Point mutations in a minibinder against a Lactobacillus crispatus Fido domain-containing protein

The target was a Fido domain-containing protein from Lactobacillus crispatus.

Target sequence: MLYPDKFYLTQDLNRRFARTNLARLIFSDLHFEKTNISLIQTQLVADGLNIERASEKDKERIIRLKRAWQYIINENKVLSLDIELKIHLLLTGYGFRDNLNYKQEEKFFDELMNNDTSTTDKAMTLMYHNMRNQLFWGGNKRTATLAANKLMIDHGAGLINAPLDKWDRWNKLISQYYLTGKMNMLKDWTYENGIQGVVLNNNSDLPKPDINPEDYD

Starting binder sequence: SEKEKLIKEIKKYLKIAIEKIKKDSGSNSGSDPDLEFYKKGYNSDVLRNSSIKILEIHLDALKEIFE

All structures and all effects on binding were predicted by a computational model, and none was measured.

The first candidate changed binder Asp32 to Lys, in a loop where the aspartate formed a salt bridge with target Lys57. It scored far below the starting design, which remained the running best. The model could not place the mutant on the target with confidence. Reversing the charge probably turned an attraction to Lys57 into a repulsion between two lysines.

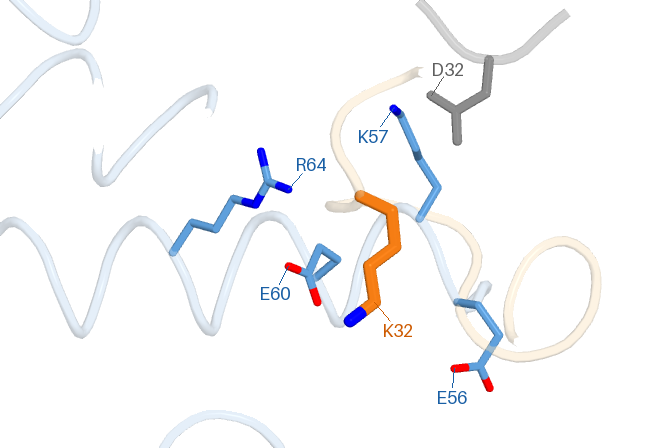
Binder Asp32 (gray) to Lys (orange), overlaid on the earlier pose, with target Glu56, Lys57, Glu60 and Arg64 in blue. Here and below, any dashes link polar atoms that lie close in one sampled model; the text goes by what most predictions agree on, which may be fewer bonds.

In the binder's second helix, Asp34 was mutated to Thr. The aspartate had formed salt bridges with target Lys57 and Arg64. This candidate ranked far lower than the starting design and was set aside. No reliable complex emerged, plausibly because a neutral hydroxyl could not stand in for a carboxylate between basic side chains.

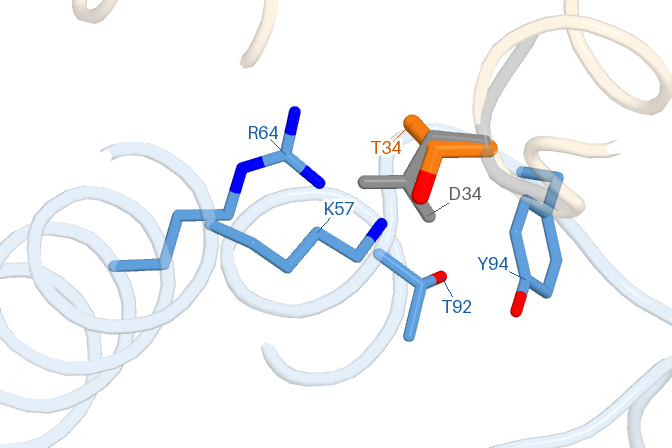
Binder Asp34 to Thr, overlaid on the earlier pose, with target Lys57, Arg64, Thr92 and Tyr94.

The mutation of Ala61 to Gln altered a residue in the binder's fourth helix that rested against target Leu89. The result was a large drop in rank, and the alanine was kept. The binding arrangement became uncertain. A long polar side chain may have found neither room nor a hydrogen-bonding partner where a methyl group had met the leucine.

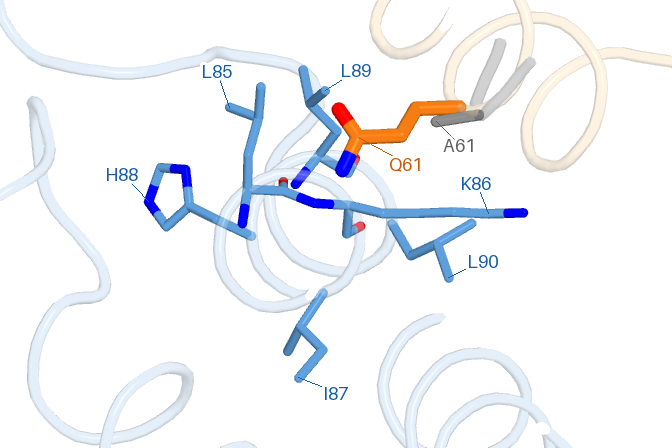
Binder Ala61 to Gln, overlaid on the earlier pose, with target residues Leu85 through Leu90.

Gly41, which lay in the binder's second helix and had no consistent contact with the target, was changed to Ala. The candidate scored far above the starting design and became the running best, so subsequent candidates carried Ala41. The new methyl group lay against target Tyr94. Elsewhere, binder Ser44 gained a contact with target Trp137, and binder His58 gained a hydrogen bond to the backbone of target Gly93. Alanine probably filled a small gap beside the tyrosine. Because it favors helical structure more than glycine does, it may also have steadied the helix and helped the other contacts form.

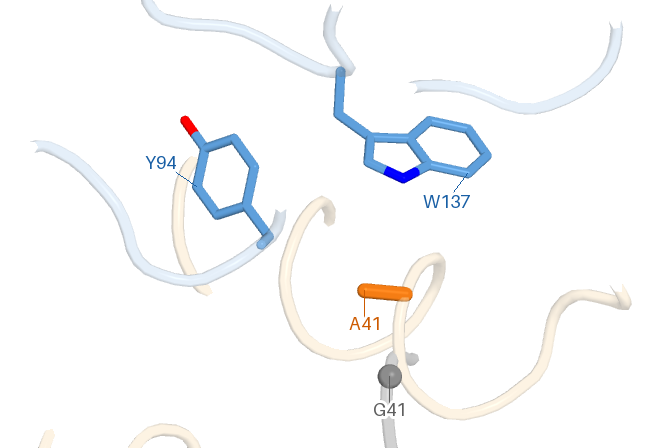
Binder Gly41 to Ala, with target Tyr94 and Trp137.

The next mutation was His58 to Leu, in the binder's fourth helix. Besides its hydrogen bond to the backbone of target Gly93, the histidine touched target Leu89. The leucine candidate ranked far lower than the running best and was not kept. Its position on the target was poorly defined. Leucine could in principle have preserved the nonpolar contact, but its side chain cannot form hydrogen bonds, which suggested that the polar ring of histidine helped locate this helix.

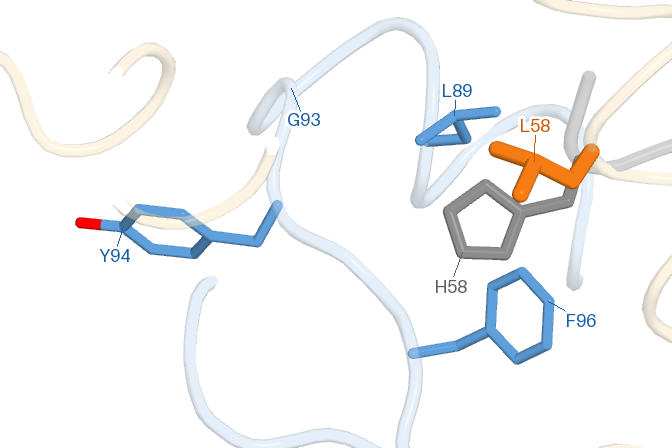
Binder His58 to Leu, with target Leu89, Gly93, Tyr94 and Phe96.

Near the binder's C terminus, Phe66 of the fourth helix was changed to Leu. The phenylalanine had only grazed target Arg64. This candidate scored far below the running best and was discarded. It gave no dependable complex, and so marginal a contact did not explain the loss. The ring may instead have supported the binder's own fold.

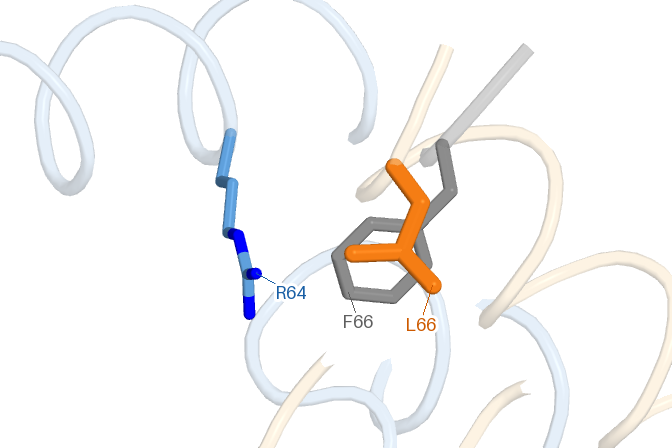
Binder Phe66 to Leu, overlaid on the earlier pose, with target Arg64.

Another candidate changed binder Phe66 to Gln, placing an amide where the ring had brushed target Arg64. It too ranked far lower, and Phe66 stayed. Again the model was unsure how the proteins met. Since neither a smaller hydrophobic residue nor a polar one could substitute, the size or shape of the ring seemed to matter, though the target contacts did not show why.

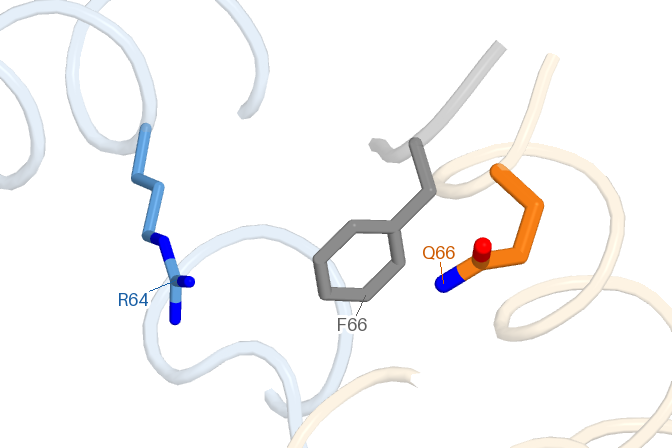
Binder Phe66 to Gln, with target Arg64.

In the binder's third helix, Val46, which sat against target Asp98, was mutated to Ile. The candidate fell far below the running best and was not carried forward. Isoleucine made only glancing contact with Asp98, and distant contacts shifted. Binder Asp32 and Asp34 both lost their salt bridges to target Lys57, and Asp34 lost a hydrogen bond to target Tyr94. In exchange, Asp34 paired with target Arg64, while binder Phe37 and Ile65 came to rest against target Thr92 and Arg67, respectively. The extra carbon may have nudged the whole binder into a position where the new contacts did not repay those lost.

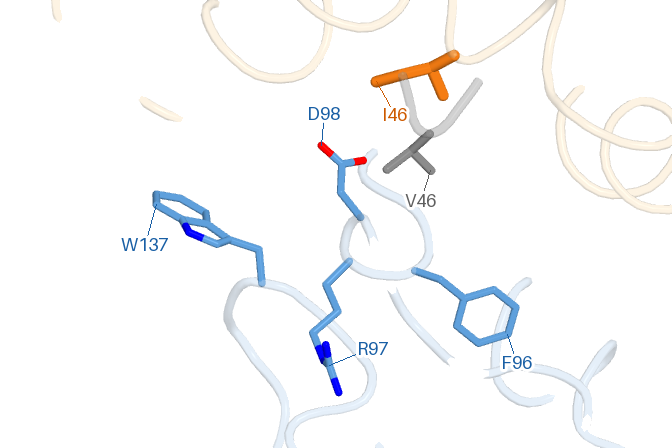
Binder Val46 to Ile, with target Phe96, Arg97, Asp98 and Trp137.

Binder Asp32, the loop residue paired with target Lys57, was then changed to Gln. The running best scored far above this candidate and was retained. No trustworthy placement was found for the mutant. Glutamine is neutral and would not repel a lysine, so the loss of the negative charge or of aspartate's short geometry appeared costly even without a charge reversal.

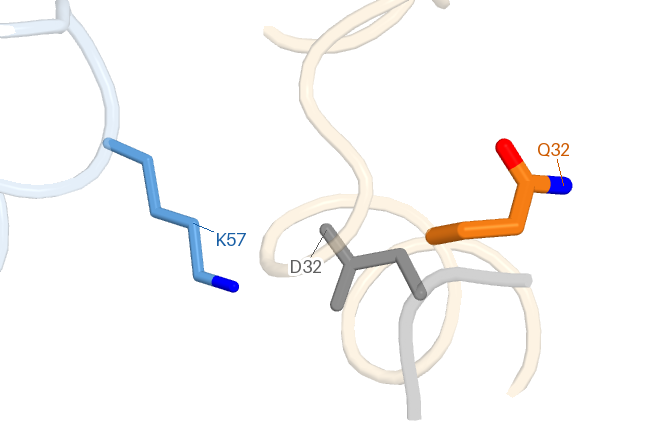
Binder Asp32 to Gln, with target Lys57.

The mutation of Asp34 to Leu fell in the binder's second helix. In the running best, this aspartate formed a salt bridge with target Lys57 and a hydrogen bond with target Tyr94. The candidate ranked far lower and was dropped. Its contacts could not be assigned with confidence, but a leucine side chain can make neither interaction. Together with the threonine result, this pointed to a need for the carboxylate.

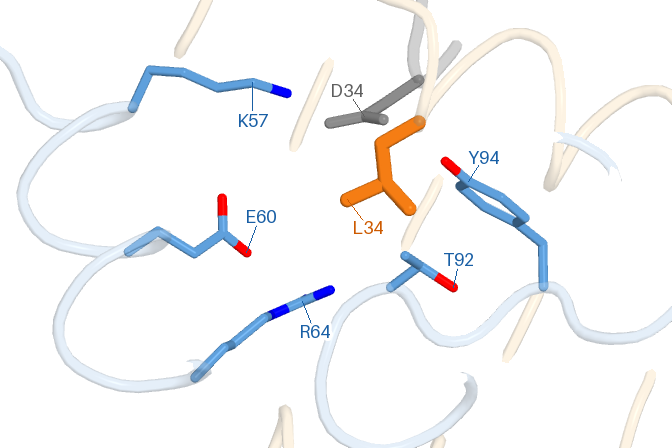
Binder Asp34 to Leu, overlaid on the earlier pose, with target Lys57, Glu60, Arg64, Thr92 and Tyr94.

Glu64, in the binder's fourth helix, was mutated to Phe. The glutamate had formed a salt bridge with target Lys86 while lying against target Leu90. Phenylalanine put the candidate far below the running best, which was unchanged. The modelled complex was unreliable. An aromatic ring might have suited the leucine, but it presumably could not make up for the lost charge pair and may have been too bulky.

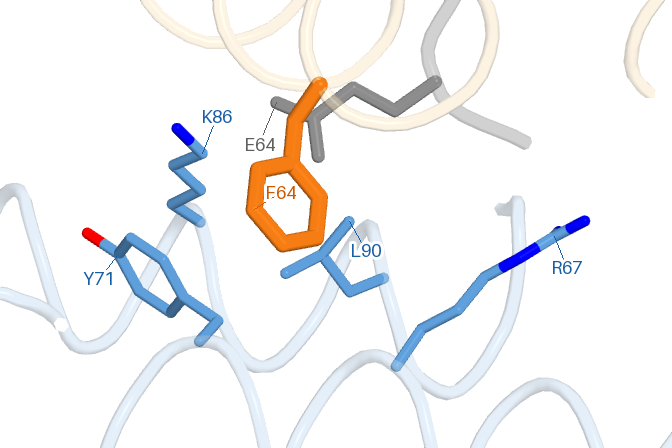
Binder Glu64 to Phe, with target Arg67, Tyr71, Lys86 and Leu90.

In the same binder helix, Ile57 was changed to Tyr. The isoleucine had nestled against Asp82, Leu85 and Lys86 on one face of a target helix. This candidate ranked far lower than the running best, and Ile57 was kept. The model did not settle on a convincing arrangement. Tyrosine's long, rigid side chain probably did not fit between the two helices.

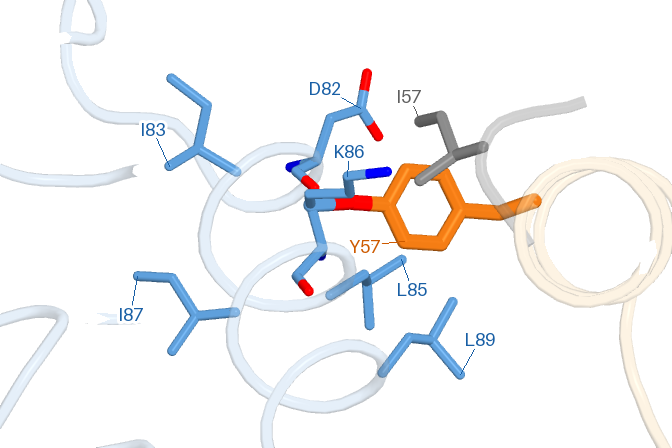
Binder Ile57 to Tyr, with target residues including Asp82, Leu85, Lys86 and Leu89.

A further candidate changed binder Asp32 to Pro, at the loop position that formed a salt bridge with target Lys57. It scored far below the running best and was set aside. Its binding mode remained unresolved. Proline may have distorted the loop, but the simplest reading of the lysine, glutamine and proline results was that each removed the same acidic partner for Lys57.

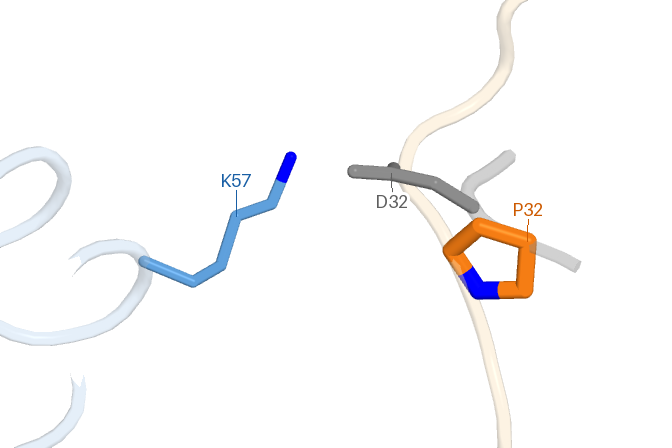
Binder Asp32 to Pro, overlaid on the earlier pose, with target Lys57.

Ile65, in the binder's fourth helix, was mutated to Met. The isoleucine touched target Arg64 and Leu90, and its backbone formed a hydrogen bond with target Arg67. A large fall in rank followed, leaving the running best as it was. The mutant could not be positioned reliably. Methionine is also hydrophobic and has the same backbone groups, so the compact, branched shape of isoleucine was probably what suited this site.

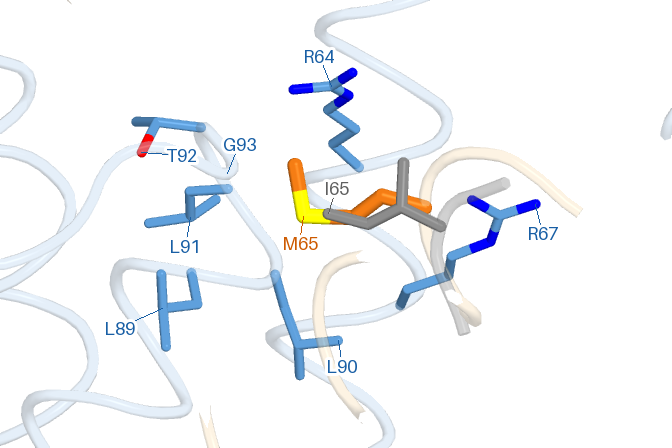
Binder Ile65 to Met, overlaid on the earlier pose, with target residues including Arg64, Arg67 and Leu90.

The mutation of Ser44 to Thr added a methyl group to a binder loop residue that leaned on target Trp137. The candidate scored about level with the running best, and serine was retained. Threonine made no persistent contact with the target, which suggested that the contact between this position and the tryptophan contributed little to predicted binding.

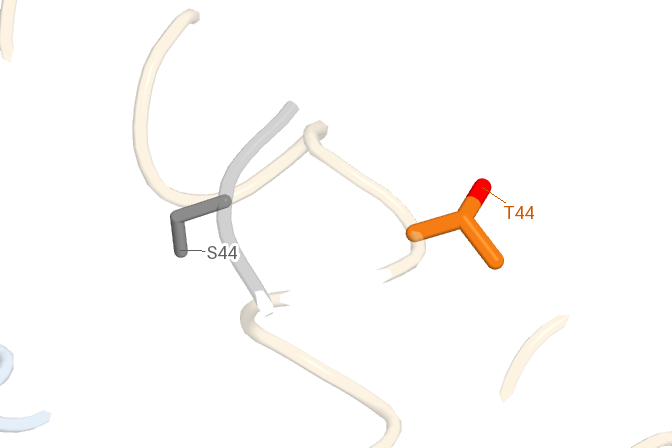
Binder Ser44 to Thr, with the earlier binder overlaid on the new pose.

Phe37, in the binder's second helix, was changed to Asn. Its ring had lain against the target loop residues Tyr94, Trp137 and Gly138. This candidate ranked higher than the running best and replaced it. Asparagine no longer reached Gly138, but it stayed in contact with Tyr94 and Trp137 and added a hydrogen bond to Tyr94. Tyrosine offers polar groups as well as a ring, and a directed bond from a small amide apparently outweighed the nonpolar surface given up.

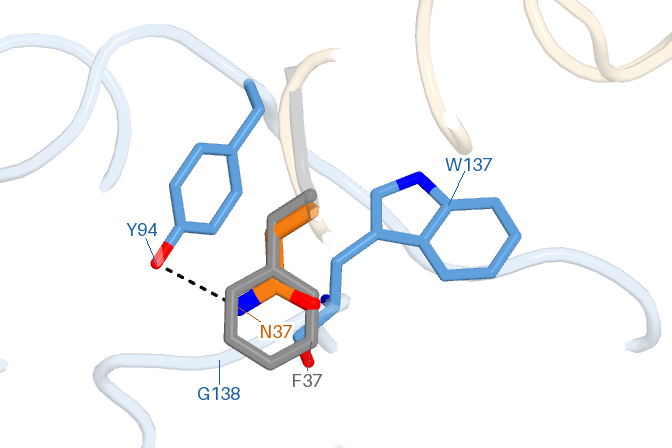
Binder Phe37 to Asn, with target Tyr94, Trp137 and Gly138.

The best design overall carried two mutations, Gly41 to Ala and Phe37 to Asn. It ranked far higher than the starting design, and its interface was predicted with confidence.

Final binder sequence: SEKEKLIKEIKKYLKIAIEKIKKDSGSNSGSDPDLENYKKAYNSDVLRNSSIKILEIHLDALKEIFE

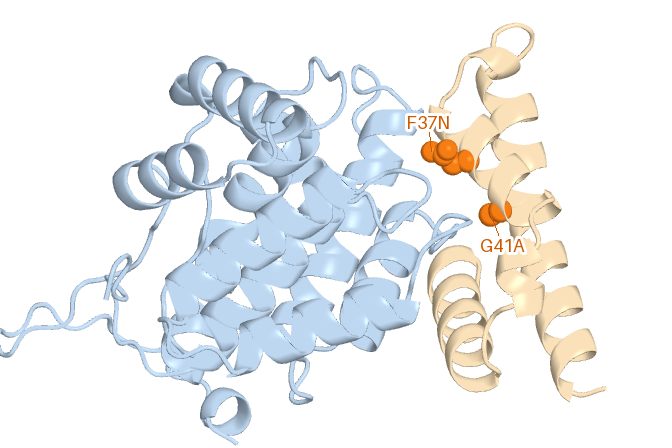
The whole final complex, with the target in pale blue, the binder in pale orange and the side chains of binder Asn37 and Ala41 as orange spheres.

Taken together, the predictions favored a binder that met three regions of this target. At the basic patch around target Lys57, they favored aspartate at binder positions 32 and 34. At the target loops bearing Tyr94 and Trp137, where both gains arose, they favored alanine over glycine at binder position 41 and a hydrogen-bonding asparagine over phenylalanine at position 37. Binder Tyr38 and Lys40 also contacted these loops but were not varied. Along the target helix bearing Asp82 to Leu90, the favored binder residues were branched, hydrophobic Ile57 and Ile65, small Ala61, acidic Glu64 opposite target Lys86, and His58, which also reached the backbone of target Gly93.

The predictions argued against removing the charge from binder Asp32, Asp34 or Glu64, giving up the hydrogen bond of His58, enlarging Val46, Ile57 or Ala61, or exchanging Ile65 for flexible methionine. They also favored keeping binder Phe66 despite its slight contact with the target, whereas position 44 accepted serine and threonine about equally.